# Antibody variants against a Pseudomonas antibiotic biosynthesis monooxygenase

Acidic side chains and exposed hydrocarbon make different demands on a binder. A carboxylate that loses its water needs a replacement partner, while a leucine or phenylalanine needs closely fitting nonpolar cover. This site on the antibiotic biosynthesis monooxygenase of the Pseudomonas aeruginosa group presented both to an antibody Fv, across helices, strands and loops.

Target sequence: MPALNPASHVVSIRARRGQSQLLGQRLHALALLGRAVPGCLRYEVSQAGEDADLWLIHSAWSDEDALLAHLCGEAQRVFAEVLWQALAATLEIEERIL

Starting Fv: VH: QVQLQESGPGLVKPSETLSLTCTVSGFSVSRRHLHWVRQAPGKGLEWLGVIYSSGKTNYNTPFTSRLTISVDTSKNQFSLKLSSVTAADTAVYYCARFGRARIDHWGQGTLVTVSS VL: EIVLTQSPDFQSVTPKEKVTITCRASQSPSFLFHWYQQKPDQSPKLLIKHIVQLDSGIPSRFSGSGSGTDFTLTINSLEAEDAATYYCQQLHNMRLTFGQGTKLEIK

The predicted pose of the binder on its target:
Amino acid sequence: MPALNPASHVVSIRARRGQSQLLGQRLHALALLGRAVPGCLRYEVSQAGEDADLWLIHSAWSDEDALLAHLCGEAQRVFAEVLWQALAATLEIEERIL
Amino acid sequence: QVQLQESGPGLVKPSETLSLTCTVSGFSVSRRHLHWVRQAPGKGLEWLGVIYSSGKTNYNTPFTSRLTISVDTSKNQFSLKLSSVTAADTAVYYCARFGRARIDHWGQGTLVTVSS
Amino acid sequence: EIVLTQSPDFQSVTPKEKVTITCRASQSPSFLFHWYQQKPDQSPKLLIKHIVQLDSGIPSRFSGSGSGTDFTLTINSLEAEDAATYYCQQLHNMRLTFGQGTKLEIK
């Protein structure tokens, strides 16, 4: 029987010029959906310090399967959309297994 | 800093078990998802399976009855055993680390030949 | 399972040419769709992540595009060092699959 291994990730998303407010709206909407996903322990969206174009998603999950299911589910649509519609210039994912 | 290195016999007889070890440095095997991928000569990359940091495994469908991936935390190694090999199992075998939702580091690869 | 089919399997190319490689998925994969370059006797190297994002240190002559089930890797002005085999790769339902590869050789 596999043991639970809590997992977290930080997603760093840089808005394209002029798109930070709309990007933020899309990411806050995702956070609401993410908090409802089974296995989600925390899902927070913030801007990074004084850089208004850099958005951070900090999330924590009951195990790595829950995290990956989220990335392949609702999150993948939002992340693809923000990249595809040129709201975001870059998206970087850092997974951390606690 | 992060490094993975495959080791094991380069020649295995048909019907026997292919056994490889991946020695890692720059991270702990218990903290990452770890993959095996192979490449037959002149062919493409084929995913074999993963062992999660939890110890749970997920194997590519053709290999579910023959493949075992395991971890030795004390040696900072993980391993592959593939039973009942045939000439079709001749390939370069890579170990790989999964991070940031992708394979972010590869080993150098080791050729294993299955021949009488 | 998502099957990735690349085209062409092989192409002879001349430096400075624009080269286009396609990857078709049997069903729409996630944005966790990547391109790898592999030179002879070397491990695969990440070129493009998340369909369109160049990995760090990758020359700007490379670009990725695509949506739905059709994805493209473009090399806008080929250099001799770009002779290699290129693979698309996706993650779906926690499983990885690779395209069969596209080999580029210098004429």
């Amino acid at each position: 029987m596999p043991a639970l291994n809590p997992a977290s990730h930080v997603v760093s998303i840089r808005a394209r010029r002029g798109q930070s407010q709309l990007l933020g709206q899309r990411l806050h909407a995702l956070a609401l959906l993410g908090r409802a996903v089974p296995g989600c322990l925390r899902y927070e969206v913030s801007q990074a310090g004084e850089d208004a174009d850099l958005w951070l998603i900090h999330s924590a999950w009951s195990d790595e399967d829950a995290l990956l299911a989220h990335l392949c589910g609702e999150a993948q649509r939002v992340f693809a959309e923000v990249l595809w519609q040129a709201l975001a210039a870059t998206l970087e994912i850092e997974e951390r297994i606690l | 800093q992060v490094q993975l290195q495959e080791s094991g016999p380069g020649l295995v007889k048909p019907s026997e078990t292919l056994s490889l070890t991946c020695t890692v440095s720059g991270f702990s095997v218990s903290r990452r998802h770890l993959h095996w991928v192979r490449q037959a000569p002149g062919k493409g990359l084929e995913w074999l399976g993963v062992i999660y940091s939890s110890g749970k495994t997920n194997y590519n469908t053709p290999f579910t009855s023959r493949l075992t991936i395991s971890v030795d935390t004390s040696k900072n190694q993980f391993s592959l055993k593939l039973s009942s090999v045939t000439a079709a199992d001749t390939a370069v075998y890579y170990c790989a680390r999964f991070g940031r939702a992708r394979i972010d580091h590869w080993g150098q690869g080791t050729l294993v030949t299955v021949s009488s | 399972e998502i099957v990735l089919t690349q085209s062409p399997d092989f192409q002879s190319v001349t430096p400075k040419e624009k080269v286009t490689i396609t990857c078709r998925a049997s069903q729409s994969p996630s944005f966790l769709f990547h391109w790898y370059q592999q030179k002879p006797d070397q491990s695969p190297k990440l070129l493009i992540k998340h369909i369109v994002q160049l990995d760090s240190g990758i020359p700007s002559r490379f670009s990725g595009s695509g949506s739905g089930t059709d994805f493209t890797l473009t090399i806008n002005s080929l250099e001799a060092e770009d002779a290699a085999t290129y693979y698309c790769q996706q993650l779906h339902n926690m499983r990885l699959t690779f395209g069969q590869g596209t080999k580029l050789e210098i004429k």

All structures and binding effects described here were inferred by computation, and none was observed experimentally. Residues are numbered sequentially along each chain, without an antibody numbering scheme. Each variant was made from, and compared with, the baseline, meaning the best design up to that point.

## Light-chain p.Phe31Ile

The edit p.Phe31Ile in CDR-L1 made the antibody less likely to bind, by the model. Phenylalanine had rested against target Gln76, Phe79, Ala80 and Ile93, spanning a helix and a strand. Isoleucine kept target Phe79 and Ala80 and reached Leu83, but lost Gln76 and Ile93. A branched aliphatic group apparently could not replace the broad ring.

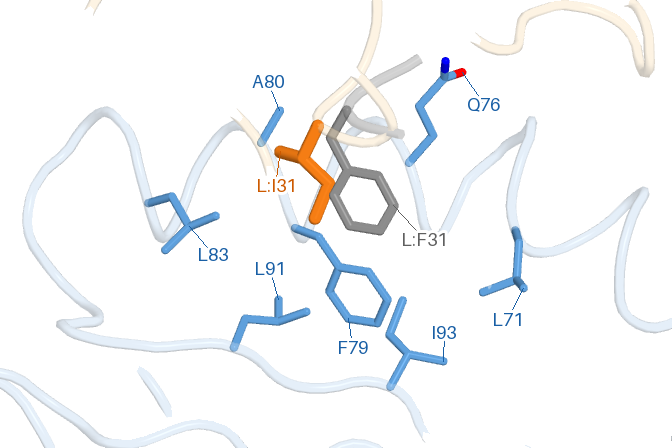
Light-chain p.Phe31Ile, with the old side chain gray, the new one orange and target residues blue, including Gln76, Phe79, Ala80, Leu83 and Ile93. In every panel, a dashed line is a polar contact in that particular model; the description keeps to bonds found in a majority of the models.

## Light-chain p.Ser30Arg and p.Lys49Arg

With p.Ser30Arg in CDR-L1 and p.Lys49Arg in the framework, the model judged binding far less likely. The serine had touched target Gln76, and the lysine had formed a salt bridge with target Glu92. The variant could not be placed reliably on the target, so contacts could not explain the loss or assign it to either edit.

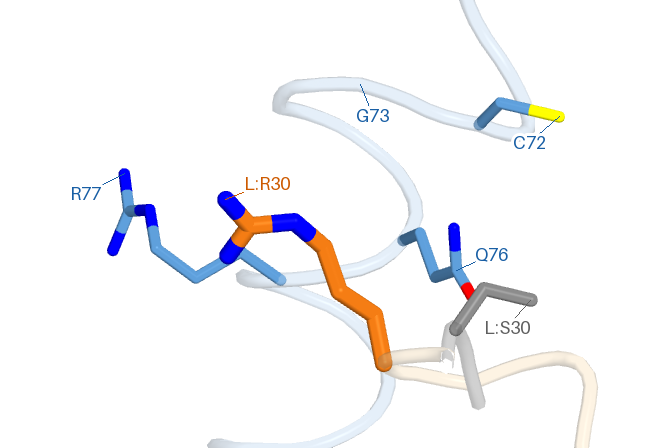
Light-chain p.Ser30Arg with target Cys72, Gly73, Gln76 and Arg77.

## Light-chain p.Gln53Gly

The CDR-L2 edit p.Gln53Gly gave a variant far more likely to bind, by the model, and it became the baseline. Glutamine had lain against target Thr90 and Leu91 and hydrogen-bonded to the Leu91 backbone. Glycine made no lasting contact, but the antibody shifted. Heavy-chain Arg31 gained contact with target Asn5 and a hydrogen bond to the Pro6 backbone, and heavy-chain Arg32 formed a salt bridge with target Glu64. Light-chain Phe31 left target Ile93.

The glutamine may have held the antibody in a less favorable position, at a cost greater than its own contacts were worth.

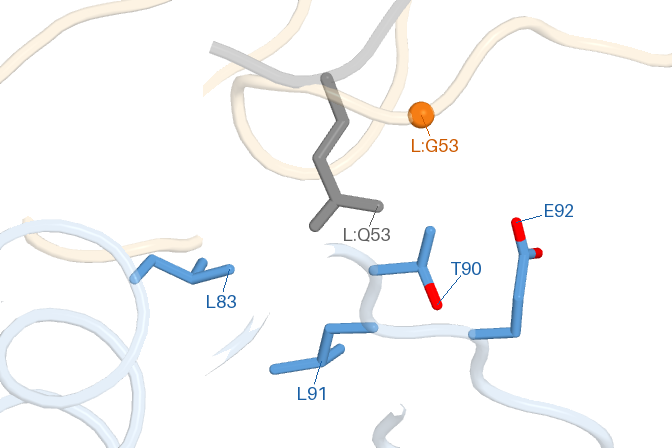
Light-chain p.Gln53Gly with target Leu83, Thr90, Leu91 and Glu92.

## Heavy-chain p.Gly99Asn and light-chain p.His50Val

Combining heavy-chain p.Gly99Asn in CDR-H3 with light-chain p.His50Val in CDR-L2 made binding far less likely in the model. The glycine had only grazed target Glu95, while the histidine had covered target Ile93. No dependable complex emerged, and this pair alone could not separate the two effects.

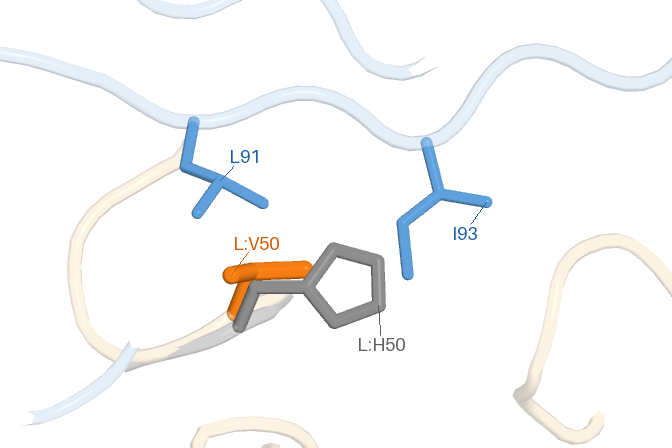
Light-chain p.His50Val with target Leu91 and Ile93.

## Heavy-chain p.Arg32Pro

After p.Arg32Pro in CDR-H1, the antibody was predicted to be far less likely to bind. Arginine had formed salt bridges with target Glu64 and Glu95, whereas proline found no consistent partner. Heavy-chain Arg31 also lost target Asn5 and Pro6, and heavy-chain Arg100 lost its salt bridge with target Glu94, although light-chain Phe31 reached target Leu91. Removing a positive charge between two acids was probably costly, and proline may also have distorted the loop.

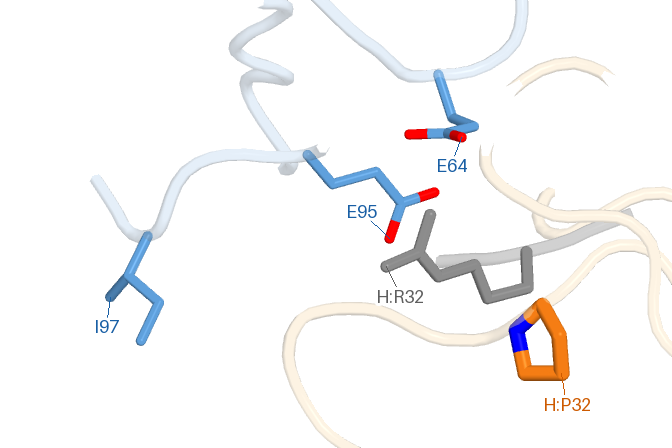
Heavy-chain p.Arg32Pro with target Glu64, Glu95 and Ile97.

## Heavy-chain p.Arg31Leu and p.Ser54His

The model rated a variant carrying p.Arg31Leu in CDR-H1 and p.Ser54His in CDR-H2 less likely to bind. Leucine kept target Asn5 and added Ile97, but lacked arginine's hydrogen bond to the Pro6 backbone. Histidine pressed against target Asp65, which serine had only brushed. Heavy-chain Arg32 gained target Ile97 and lost its salt bridge with Glu64. Trading polar bonds for packing seemed unfavorable here, though neither edit was tested alone.

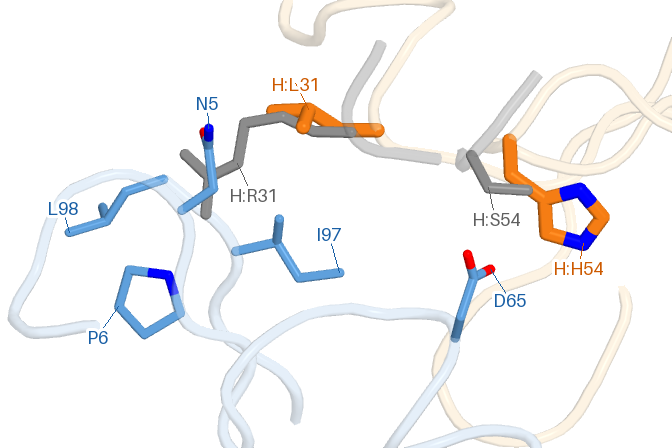
Heavy-chain p.Arg31Leu and p.Ser54His with target Asn5, Pro6, Asp65, Ile97 and Leu98.

## Light-chain p.Phe31Thr

Introducing p.Phe31Thr in CDR-L1 left the antibody far less likely to bind, by the model. The baseline's ring had contacted target Gln76 and Phe79, and with threonine no trustworthy arrangement was found. Together with the isoleucine result, this suggested that the helical patch favored a large nonpolar surface, with the smaller, more polar replacement faring especially poorly.

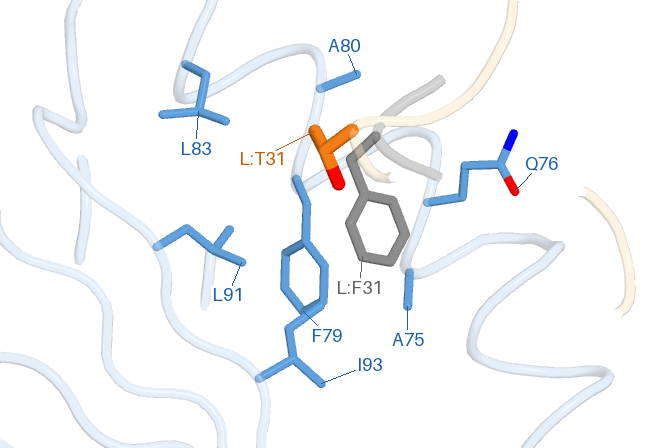
Light-chain p.Phe31Thr with target residues including Gln76, Phe79, Ala80 and Ile93.

## Heavy-chain p.Arg32Tyr and light-chain p.Ser28Val

Heavy-chain p.Arg32Tyr in CDR-H1 and light-chain p.Ser28Val in CDR-L1 together made predicted binding far less likely. The arginine had paired with target Glu64 and Glu95, and the serine had lain at the edge of target Trp84. The new complex was too uncertain to interpret. Loss of the positive charge would fit the proline result, but the valine could also have contributed.

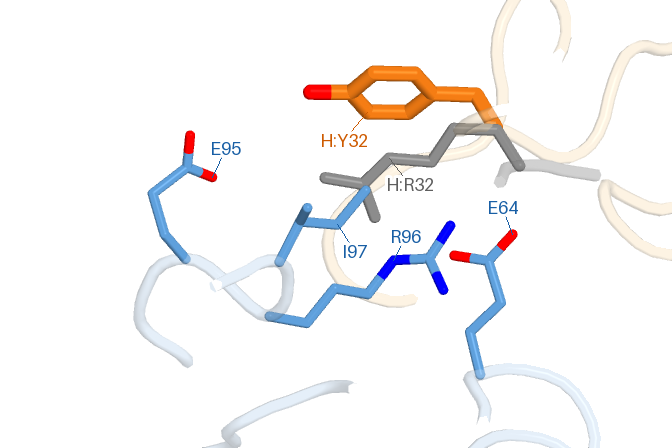
Heavy-chain p.Arg32Tyr with target Glu64, Glu95, Arg96 and Ile97.

## Heavy-chain p.Gly99Asn

On its own, p.Gly99Asn in CDR-H3 made the antibody far less likely to bind in the model. Asparagine, like glycine, hardly engaged target Glu95. Elsewhere, heavy-chain Ala101 lost target Leu71 and light-chain Ser30 lost a hydrogen bond to the target Gln76 backbone, while light-chain Phe31 regained target Ile93. Glycine may have permitted a loop shape that a side chain disturbed. This edit could have accounted for the earlier paired loss, leaving the effect of light-chain p.His50Val unresolved.

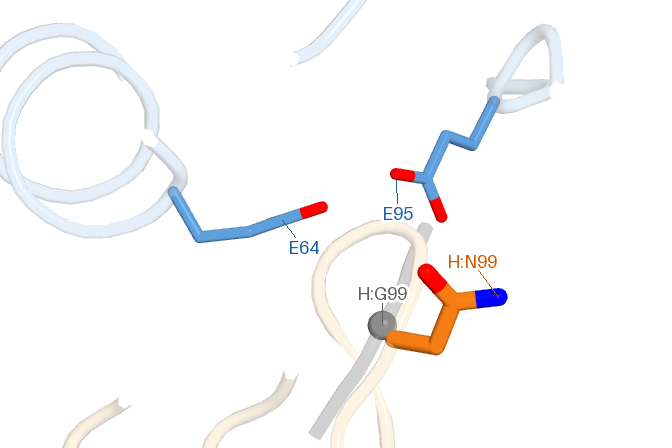
Heavy-chain p.Gly99Asn with target Glu64 and Glu95.

## Heavy-chain p.Arg100His and light-chain p.Ile51Tyr

Pairing heavy-chain p.Arg100His in CDR-H3 with light-chain p.Ile51Tyr in CDR-L2 produced a variant less likely to bind, by the model. Histidine hydrogen-bonded to target Glu94 and Glu95 but gave up arginine's Glu94 salt bridge and Ile93 contact. Tyrosine covered target Ala80, Leu83 and Trp84, a patch that isoleucine had scarcely reached.

CDR-H1 gained contacts with target Ile97 and Leu98, while heavy-chain Ala101 lost target Leu71 and light-chain Ser30 lost its bond to target Gln76. The lost charge pair may have outweighed the new contacts, but the edits were not separated.

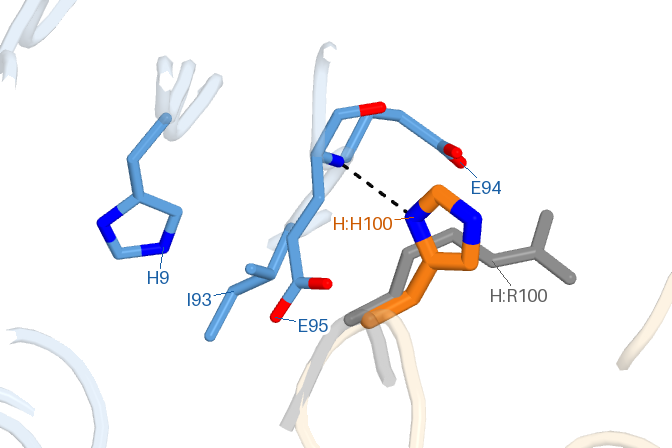
Heavy-chain p.Arg100His with target His9, Ile93, Glu94 and Glu95.

## Heavy-chain p.His33Thr

With p.His33Thr in CDR-H1, the model found the antibody more likely to bind, and the edit joined the baseline. Histidine had leaned on target Glu64, Asp65 and Leu68 and hydrogen-bonded to the Glu64 backbone. Threonine instead bonded to target Glu64 through both its backbone and its hydroxyl. Compact hydrogen-bond donors suit a carboxylate, which may explain the gain even though heavy-chain Arg32 lost its salt bridge with that acid and heavy-chain Ser53 lost a bond to target Asp65.

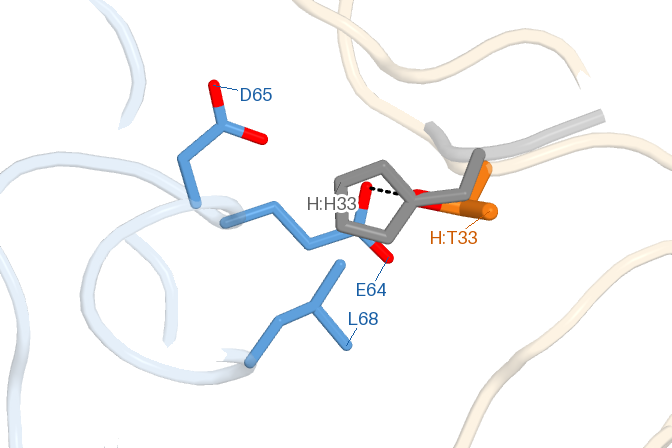
Heavy-chain p.His33Thr with target Glu64, Asp65 and Leu68.

## Heavy-chain p.Ser53Thr

The CDR-H2 edit p.Ser53Thr made binding less likely, by the model. Serine had only skimmed target Glu64 and Asp65. Threonine sat against the first and hydrogen-bonded to the second, and heavy-chain Thr33 gained target Leu68. These added contacts did not explain the decline.

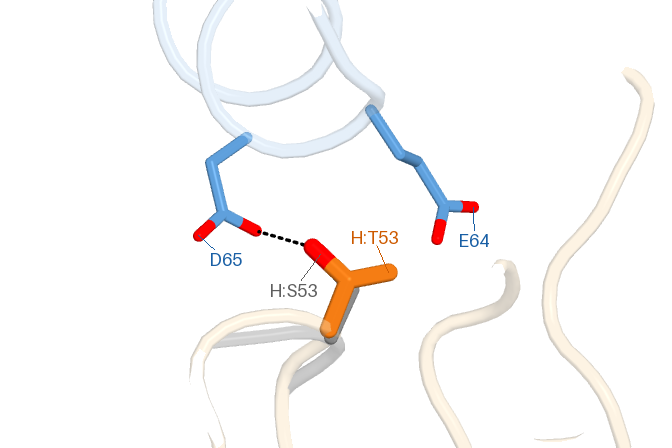
Heavy-chain p.Ser53Thr with target Glu64 and Asp65.

## Light-chain p.Gly53Thr

A variant with p.Gly53Thr in CDR-L2 was modelled as about as likely to bind as the baseline, so glycine stayed. Threonine restored the contacts with target Thr90 and Leu91 that glutamine had once made, including the backbone hydrogen bond. Light-chain Lys49 gained packing against target Glu92, and light-chain His50 lost target Ile93. Touching this strand thus seemed harmless in itself, and glutamine's greater length may have been the earlier difficulty.

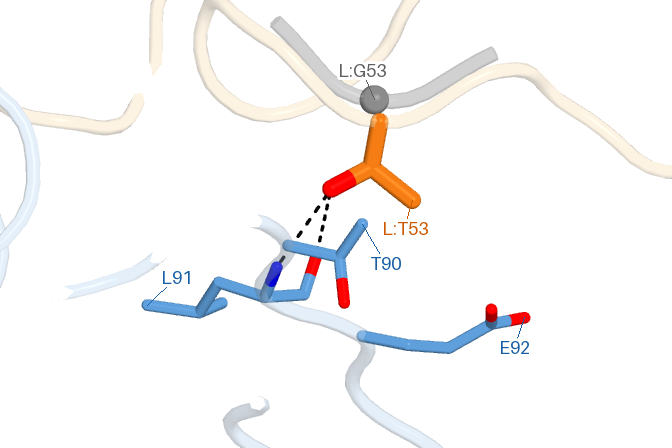
Light-chain p.Gly53Thr with target Thr90, Leu91 and Glu92.

## Heavy-chain p.Phe98Tyr

Adding a hydroxyl through p.Phe98Tyr in CDR-H3 left the antibody less likely to bind, according to the model. Phenylalanine had covered target Leu68 and Leu71, but tyrosine kept only Leu68. Salt bridges from heavy-chain Arg97 to target Glu95 and from heavy-chain Arg100 to target Glu94 also disappeared. The polar tip probably fitted poorly beside the leucines and unsettled the loop.

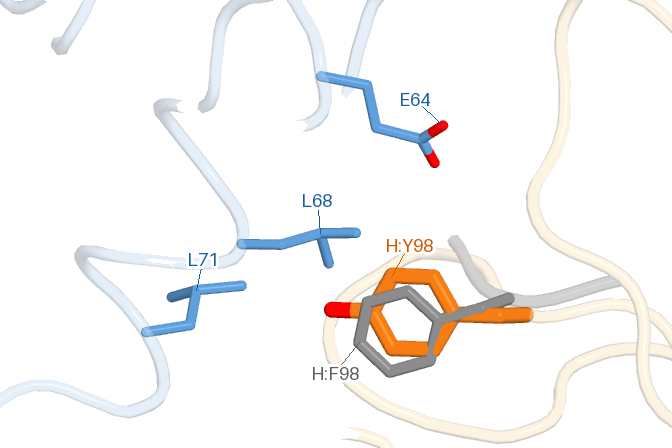
Heavy-chain p.Phe98Tyr with target Glu64, Leu68 and Leu71.

## Heavy-chain p.Ser53Thr and light-chain p.Met94Tyr

Together, heavy-chain p.Ser53Thr in CDR-H2 and light-chain p.Met94Tyr in CDR-L3 made the antibody more likely to bind, by the model, and both were carried forward. Where serine had made little contact, threonine nestled against target Asp65, and both it and heavy-chain Ser54 bonded to that acid through backbone and side chain. Tyrosine kept methionine's contact with target Leu68 and extended to Cys72. Heavy-chain Arg32 regained its salt bridge with target Glu64, while heavy-chain Arg97 and light-chain Ser30 lost their bonds to target Glu95 and Gln76, respectively.

The threonine alone had been unfavorable on the same baseline. Tyrosine may therefore have outweighed it, or helped seat CDR-H2 so that it became useful. Tyrosine was not tried alone.

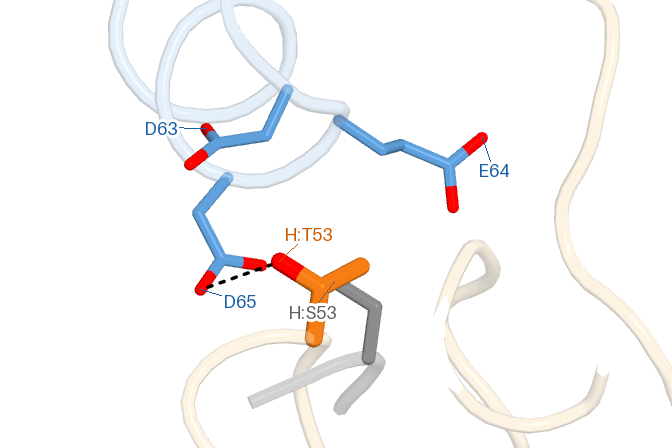
Heavy-chain p.Ser53Thr with target Asp63, Glu64 and Asp65.

## Heavy-chain p.Phe98His

The model judged the CDR-H3 variant p.Phe98His far less likely to bind. Phenylalanine's packing against target Leu68 and Leu71 gave way to faint contact with Glu64 and Leu68. Heavy-chain Ala101 and light-chain Leu32 both lost target Leu71, although light-chain Tyr94 gained target Ala69. As with tyrosine, a more polar ring appeared to disrupt the nonpolar cluster around target Leu71.

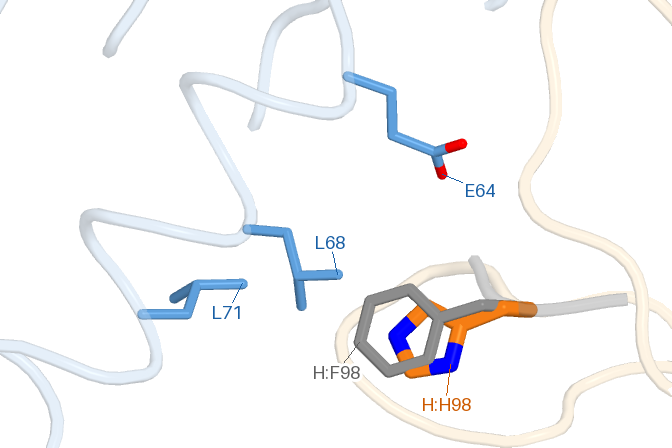
Heavy-chain p.Phe98His with target Glu64, Leu68 and Leu71.

## Light-chain p.Leu91Tyr

In CDR-L3, p.Leu91Tyr gave a variant predicted to be less likely to bind. Tyrosine settled against target Leu68, which the original leucine had hardly reached. Light-chain Ser30 regained its bond to the target Gln76 backbone and light-chain Tyr94 added target Ala69, but light-chain Leu32 lost target Leu71. The larger ring may have displaced packing that mattered more than what it added.

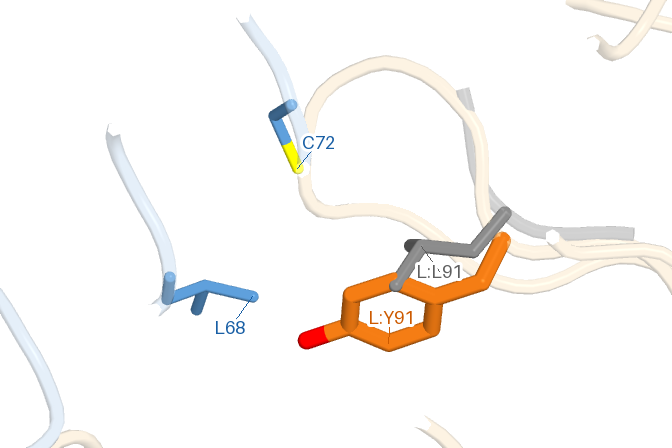
Light-chain p.Leu91Tyr with target Leu68 and Cys72.

## The resulting design

The best design carried heavy-chain p.His33Thr and p.Ser53Thr with light-chain p.Gln53Gly and p.Met94Tyr. By the model, it was far more likely to bind than the start, and its interface was predicted with confidence.

Final Fv: VH: QVQLQESGPGLVKPSETLSLTCTVSGFSVSRRTLHWVRQAPGKGLEWLGVIYTSGKTNYNTPFTSRLTISVDTSKNQFSLKLSSVTAADTAVYYCARFGRARIDHWGQGTLVTVSS VL: EIVLTQSPDFQSVTPKEKVTITCRASQSPSFLFHWYQQKPDQSPKLLIKHIVGLDSGIPSRFSGSGSGTDFTLTINSLEAEDAATYYCQQLHNYRLTFGQGTKLEIK

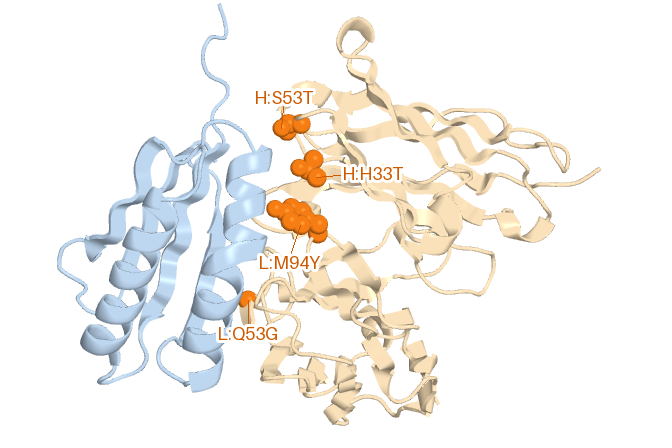
The whole final complex, with the target pale blue, the antibody pale orange and side chains that differ from the start as orange spheres.

## What this target wants from a binder

At the target's acids, the predictions favored positive charges and compact hydrogen-bond donors. Heavy-chain Arg32 paired with target Glu64 and Glu95, heavy-chain Arg100 and Arg102 with target Glu94, and light-chain Lys49 with target Glu92. Heavy-chain Thr33 bonded to target Glu64, and heavy-chain Thr53 and Ser54 to target Asp65, though Thr53 was favored only alongside light-chain Tyr94.

On the nonpolar surfaces, they favored phenylalanine at heavy-chain 98, against target Leu68 and Leu71, and at light-chain 31, against target Phe79 and its neighbors. Heavy-chain Ala101 and light-chain Leu32 completed the cover of target Leu71, and light-chain Tyr94 spanned target Leu68 and Cys72. Small residues were preferred at two loop positions: glycine at heavy-chain 99, and glycine or threonine at light-chain 53.

The predictions argued against shrinking either phenylalanine or making it more polar, removing the arginines that faced acids, and adding bulk at the expense of contact with target Leu71. Extra contacts alone were a poor guide, since several disfavored variants gained them, often while loosening the interface elsewhere.